Designing a nanobody against the RHS repeat protein of Serratia rubidaea

Target, the Serratia rubidaea RHS repeat protein: MIDENGAQWRMAYDVRGNLLSQRDPTGVTRRYRYDATGLPEEYLGADGERQTLEYDRYGFPRRVTSNQSGTLQLRFDVRGNLRLKTDALGQQTRYEYDAKDRLTAQLSATGAQVAIDYDREDQPL

Starting nanobody, numbered sequentially rather than by an antibody scheme: QVKLQESGGGLVQPGGSLRLSCASSVPISNINKMGWYRQAPGKQRELVAGILLGGNTFYADSVKGRFTISRDDAKNTVFLQMNSLTTEDTAVYYCNAKSWWLSEEYEYWGQGTQVTVSS

This is the structural model for those sequences.
């Protein structure tokens, strides 16, 4: 495949249409493996990077483990909104949403808080 | 790159029904959450209905009991059945998809389809 800049890409897909591998114009290859439901469960990057993924019962990632950056843990609510992220150091970030599923607050483990307010036309103040 | 294409909008009388479709360019089994939002002129975009890959569904209070979201993985399509329509349902309806790919969240929107409920 050749993109809009003339660079050559090469992709392979399984019979369900899932991307199995991608080779960029520099020759770097990335590979993907999927569970029975079609969710990615393993990623192999160019520089020996390996990620494995586990999902909650709603199909959202609950844990991503990287051999290079450690384990990321995620918790989603019943509407699929991210509520808690725990990084590889155990530091947690919490997220709050309004009834329209818009992010309204982000609170880090250090106490830093980002609050977002929206006007009637969904414009941040 | 995920492309979403809505269809099924139009003009309908109060009490009528419409069925919206959202076709995906990729398998919807790769998409963690799909849903419908709507925006009327001068109003905020609001959630209408959502469906998770695991099958769980949820609805805005204003449409509960009247609207039903569903998915057909073989057709890569999500549907919104809208019954007992009122003029308050007049809006542009947008299909939305959220996908967590590896450790990153991606969000996609369709172009929208107009629904007009007029007596």
């Amino acid at each position: 495949m050749i993109d809009e800049n003339g660079a050559q890409w090469r992709m392979a897909y399984d019979v369900r249409g899932n991307l199995l591998s991608q080779r960029d114009p520099t020759g770097v290859t990335r590979r993907y493996r999927y569970d029975a439901t079609g969710l990615p469960e393993e990623y192999l990057g160019a520089d020996g990077e390996r990620q494995t993924l586990e999902y909650d019962r709603y199909g959202f990632p609950r844990r991503v483990t990287s051999n290079q950056s450690g384990t990321l843990q995620l918790r989603f609510d019943v509407r699929g909104n991210l509520r808690l992220k725990t990084d590889a150091l155990g530091q947690q970030t919490r997220y709050e949403y309004d009834a329209k599923d818009r992010l309204t607050a982000q609170l880090s483990a250090t106490g830093a808080q980002v609050a977002i307010d929206y006007d009637r036309e969904d414009q941040p103040l | 790159q995920v492309k979403l294409q809505e269809s099924g909008g139009g003009l309908v009388q109060p009490g009528g029904s419409l069925r919206l479709s959202c076709a995906s360019s990729v398998p919807i089994s790769n998409i963690n959450k799909m849903g419908w939002y709507r925006q009327a002129p001068g109003k905020q975009r609001e959630l209408v209905a959502g469906i998770l890959l695991g099958g769980n569904t949820f609805y805005a209070d204003s449409v509960k009991g009247r609207f039903t979201i569903s998915r057909d993985d073989a057709k890569n399509t999500v549907f919104l059945q809208m019954n007992s329509l009122t003029t308050e349902d007049t809006a542009v309806y947008y299909c939305n998809a959220k996908s967590w790919w590896l450790s990153e969240e991606y969000e996609y929107w369709g172009q929208g389809t107009q629904v007009t409920v007029s007596s």

All structures and binding outcomes described here were predicted computationally, not measured.

1. The first variant swapped G to A at position 54, in CDR2, where glycine made a backbone-to-backbone hydrogen bond with target Y58. In predicted standing, it roughly matched the starting design, which remained the incumbent. The added methyl group rested against target Y58, while binder L102 lost contact with target L53. A small gain may have offset a small loss.

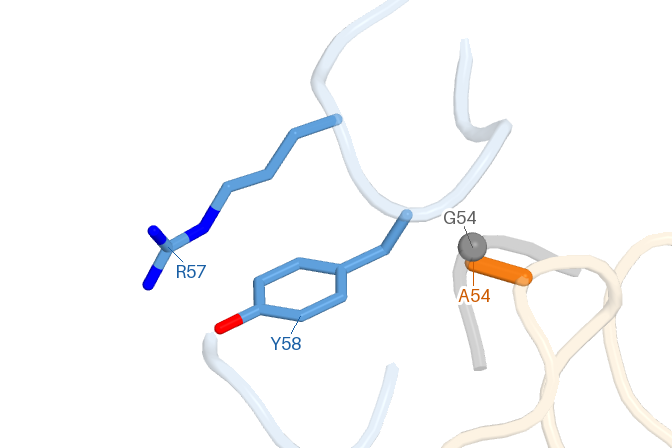
G to A at position 54 beside target R57 and Y58, with the old side chain gray, the new one orange and target residues blue. In every panel, a dashed line is a polar contact in that particular model; the discussion ignores those that don't recur across predictions.

2. Next came W to Y at position 100, in CDR3, where tryptophan covered a hydrophobic patch of target F60, P61, L74, F76 and L82. The computed outcome for target engagement was essentially no change, and tryptophan stayed. Tyrosine reached only target F60, P61 and F76, suggesting that a smaller aromatic ring could serve the core of this patch.

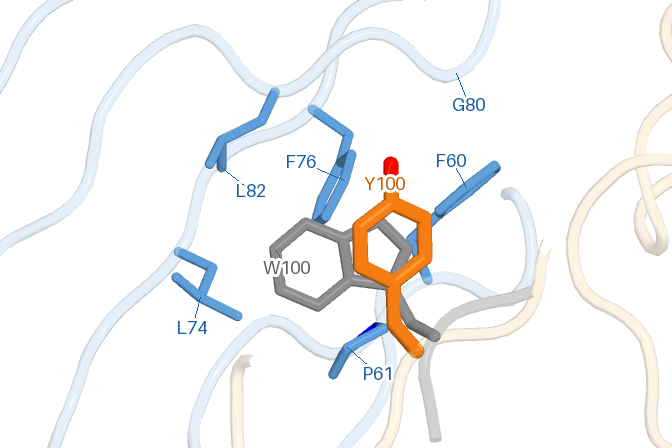
W to Y at position 100, with target F60, P61, L74, F76 and L82.

3. This variant paired S to W at position 29, in CDR1, with N to A at position 56, in CDR2. The serine had grazed target R16, T37, G38 and L39; the asparagine had touched target Y58 and hydrogen-bonded to the backbone of target V78. When assessed, the binder was predicted to underperform the incumbent. It could not be placed reliably on the target, so crowding by tryptophan and loss of the hydrogen bond remained only possibilities.

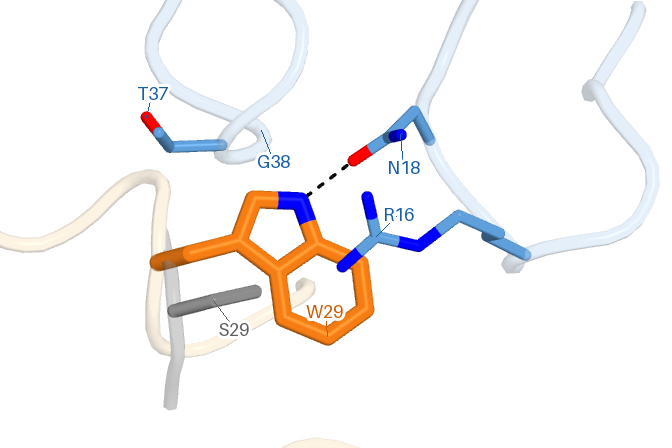
S to W at position 29, with target R16, N18, T37 and G38.

4. The swap N to K at position 30, in CDR1, replaced a residue hydrogen-bonded to target N18 and the backbone of target G38. Its effect was to raise predicted affinity, and the variant became the incumbent. Lysine kept both bonds. Elsewhere, binder L102 gained contact with target P40, while contacts with target L39, F60 and K100 dropped away. A long, flexible donor may have reached the same partners more comfortably, though the contacts did not settle the cause.

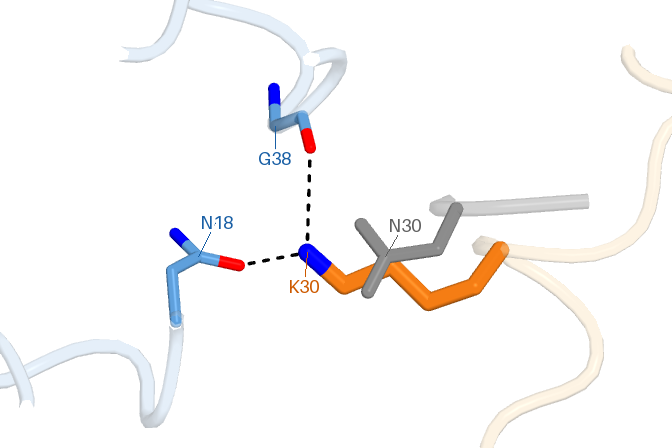
N to K at position 30, with target N18 and G38.

5. Here G to A at position 54 was combined with K to I at position 98, in CDR3. Neither old residue touched the target steadily in the incumbent. With these swaps, the binder was expected to bind more avidly, and both were carried forward. A54 lay against target Y58, binder L53 regained target L39, and framework Q44 recovered a hydrogen bond to target K100. I98 made no lasting contact, so any contribution was probably indirect. Neither swap was tested alone alongside K30, so the credit went to the pair.

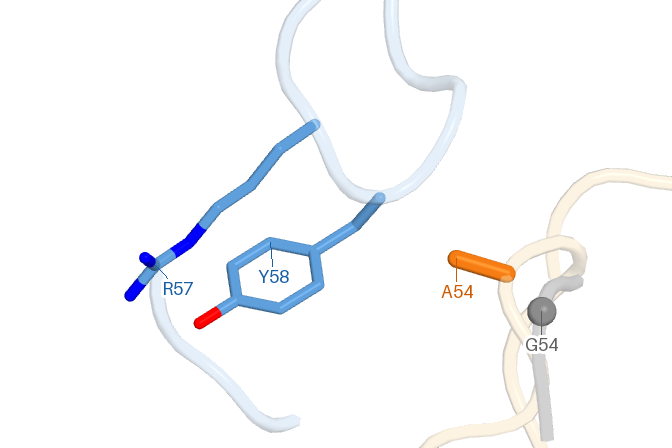
G to A at position 54, with target R57 and Y58.

6. Three swaps came together: L to W at position 53, F to I at position 58 and L to M at position 102. In CDR2, L53 had touched target L39 and F58 target R79; in CDR3, L102 had met target Y43 and L53. The variant's modelled standing was far below the incumbent's. The binder shifted, with W53 across target T37, L39 and G59, I58 still on target R79, and M102 now on target Y32. Binder K33 lost its salt bridge to target D101. The new shapes apparently fitted the original arrangement poorly, but no single swap could be blamed.

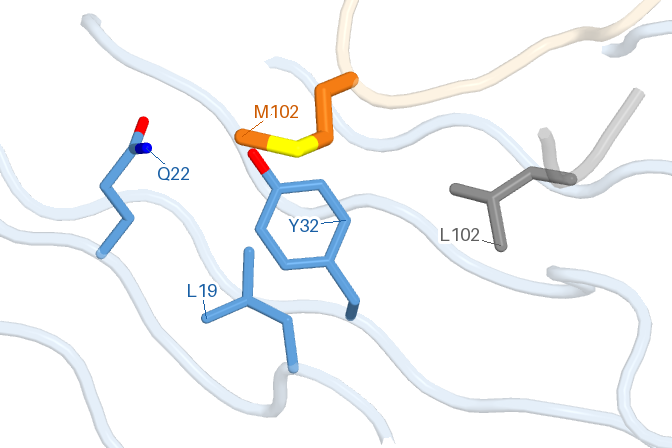
L to M at position 102, with the old binder laid onto the new pose beside target L19, Q22 and Y32.

7. The next variant carried N to A at position 32, L to V at position 53 and W to M at position 101. N32 had hydrogen-bonded to the backbone of target G59 and touched target F60. Binder L53 had met target L39, and W101 had nestled among target Y32, Y34 and P40. The predicted outcome for engagement was a large loss, and no dependable binding arrangement emerged. Giving up a polar anchor, some hydrophobic reach and a broad aromatic face together probably removed too much support.

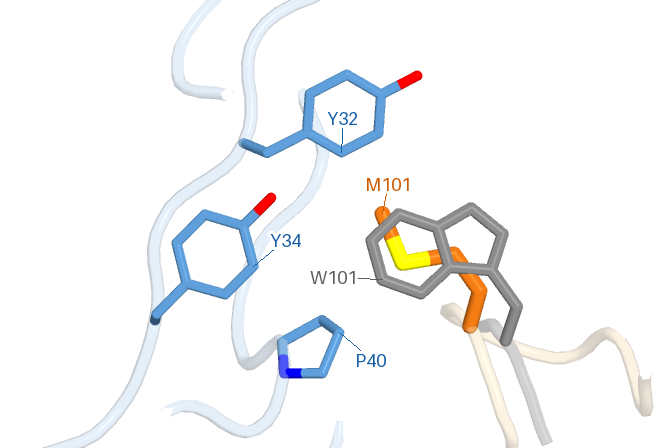
W to M at position 101, with target Y32, Y34 and P40.

8. The single swap L to R at position 53 changed the leucine lying against target L39. On computed assessment, the binder performed like the incumbent, and leucine stayed. Arginine kept that contact and hydrogen-bonded to the backbone of target T37. However, binder K30 lost its bond to target G38, and K33 lost its packing against target R79 and its salt bridge. Arginine's hydrocarbon stem likely stood in for leucine, with the other changes roughly cancelling.

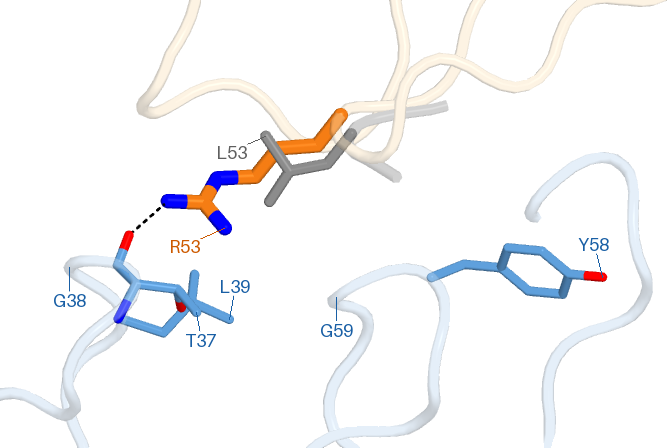
L to R at position 53, with target T37, G38, L39, Y58 and G59.

9. This variant joined N to W at position 32, L to T at position 53 and F to D at position 58. The asparagine had engaged target G59 and F60, the leucine target L39, and the phenylalanine target R79. Together the swaps sharply lowered predicted affinity and left the binder's placement uncertain. Tryptophan may have been too bulky, or the polar replacements may have sacrificed packing. Offering an acidic partner for target R79 did not rescue the combination.

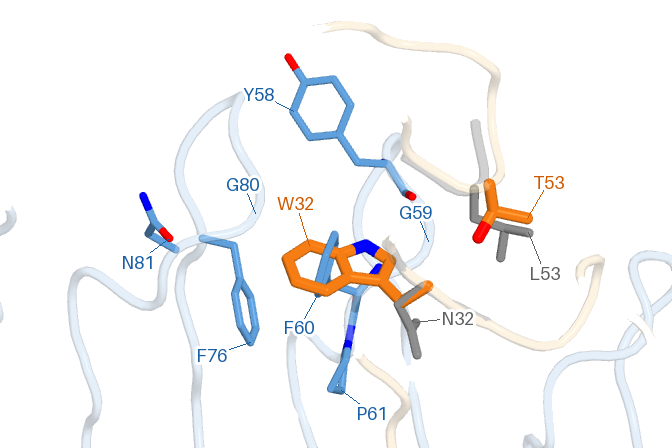
N to W at position 32 and L to T at position 53, laid onto the earlier design's pose near target Y58, G59, F60 and P61.

10. The swaps here were K to H at position 30, F to Q at position 58 and L to V at position 102. The lysine had bonded to target N18 and G38, the phenylalanine had leaned on target R79, and the leucine had met target Y43 and L53. With all three, the binder was expected to bind far less avidly. No trustworthy model of the complex resulted, but smaller side chains at three separate sites could plausibly have fallen short of their partners.

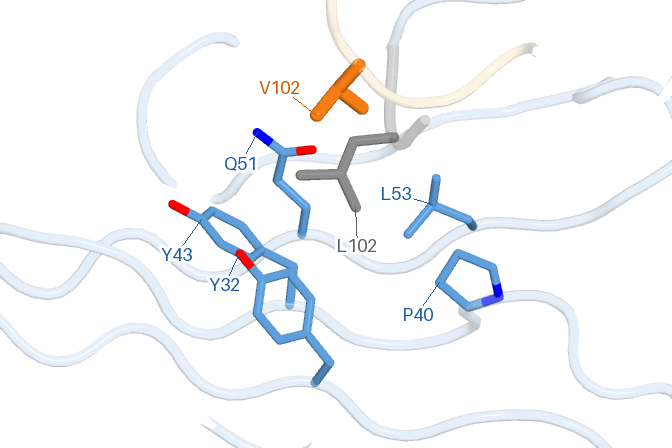
L to V at position 102, laid onto the earlier design's pose near target Y43, Q51 and L53.

11. Within CDR3, W to Y at position 100 accompanied L to I at position 102. The tryptophan had covered target F60, P61, L74 and F76, and the leucine target Y43 and L53. In predicted standing, the variant underperformed the incumbent. Y100 kept all but target L74, I102 kept only target L53, and the binder's K33 salt bridge was among the losses elsewhere. Since tyrosine alone had been tolerated, suspicion fell on isoleucine's different branching, although that earlier test used a different background.

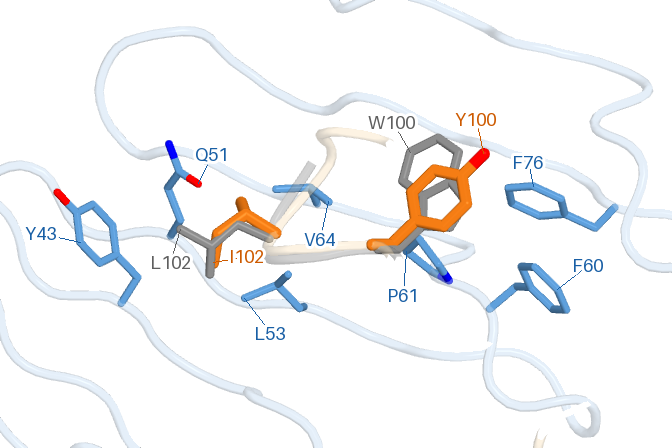
L to I at position 102 and W to Y at position 100, with target Y43, L53, F60, P61 and F76.

12. Within CDR2, L to I at position 53 accompanied F to Y at position 58, changing the partners of target L39 and R79 respectively. The modelled outcome for engagement was about the same, and neither swap was kept. The new tyrosine still lay against target R79, while isoleucine touched target G59 instead of L39. Preserving an aromatic ring and a similarly sized hydrophobic group probably made the pair tolerable.

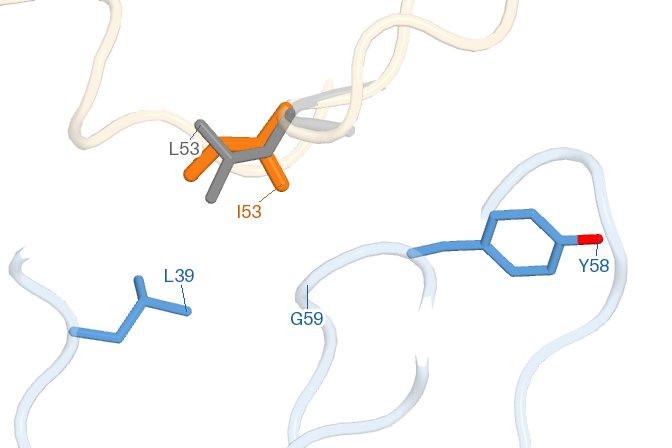
L to I at position 53, with target L39, Y58 and G59.

13. This variant combined I to V at position 28, S to L at position 99 and S to G at position 103. Only S103 had a steady partner, target V64. When assessed, the binder was predicted to outperform the incumbent, and it took over. V28 and L99 made no persistent contact, and G103 merely brushed target L53, V64 and L72. Framework Q44 gained target Q123 and P124, but K33 lost its salt bridge, and binder E46 approached the like-charged target D122. These contacts did not explain the gain; altered loop shape was one possibility.

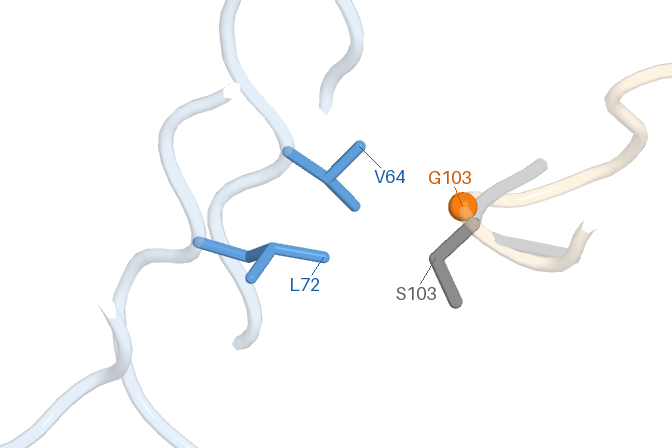
S to G at position 103, with target V64 and L72.

14. The swap K to S at position 33, in CDR1, replaced a lysine hydrogen-bonded to the backbone of target R79. It lowered computed affinity greatly, and lysine stayed. Serine only grazed target F60, and binder A54 lost its backbone bond to target Y58. Because the incumbent already lacked the salt bridge to target D101, the likelier cause was that serine was too short to reach the target's backbone.

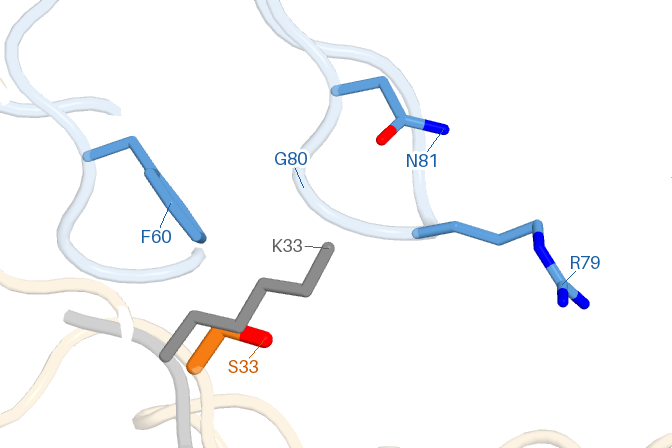
K to S at position 33, with target F60, R79, G80 and N81.

15. The swap L to K at position 102 changed the leucine seated against target Y43 and L53. With it, the binder was predicted to bind much less avidly, so the incumbent stood. Lysine kept target Y43 but traded target L53 for Q51. A charged, flexible side chain was probably a poor match for this largely hydrophobic site.

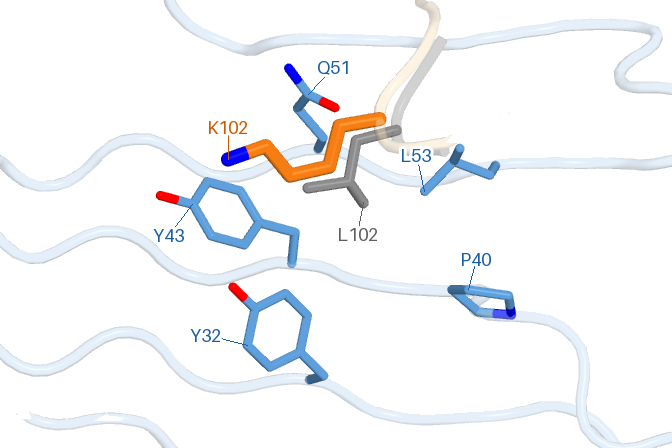
L to K at position 102, with target Y32, P40, Y43, Q51 and L53.

The best design was variant 13, which had a confidently modelled interface and was predicted to bind far better than the start. It carried I to V at position 28, N to K at 30, G to A at 54, K to I at 98, S to L at 99 and S to G at 103.

Final nanobody: QVKLQESGGGLVQPGGSLRLSCASSVPVSKINKMGWYRQAPGKQRELVAGILLAGNTFYADSVKGRFTISRDDAKNTVFLQMNSLTTEDTAVYYCNAILWWLGEEYEYWGQGTQVTVSS

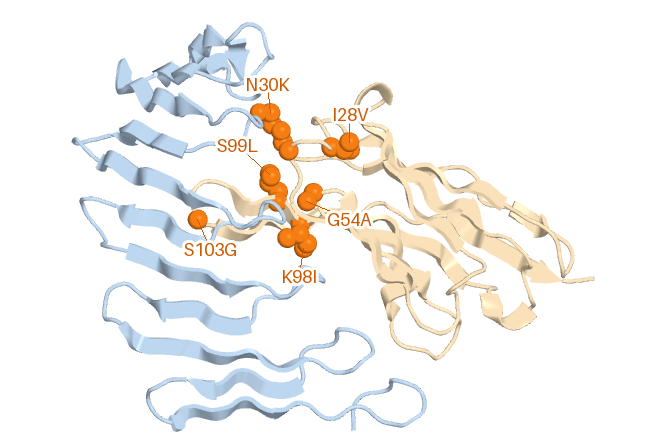
The whole final complex, with the target pale blue, the binder pale orange and side chains that differ from the start as orange spheres.

The predictions favored a hydrophobic CDR3: an aromatic ring at position 100 over target F60, P61 and F76, tryptophan at 101 among target Y32, Y34 and P40, and leucine at 102 against target Y43 and L53. In CDR1, they favored side chains able to hydrogen-bond to the target's backbone, with K30 reaching target G38, N32 target G59 and K33 target R79. In CDR2, binder L52, A54 and N56 surrounded target Y58, an aromatic residue at 58 lay against target R79, and position 53 tolerated some variety. The preferences at 32, 58 and 101 rested only on combined swaps, and position 52 was never varied.

The predictions argued most directly against shortening binder K33 to serine or putting lysine at 102, and every variant that replaced L102 or changed three contacting residues at once fared worse. They favored keeping the hydrophobic and hydrogen-bonding anchors in place while adjusting the loop residues around them.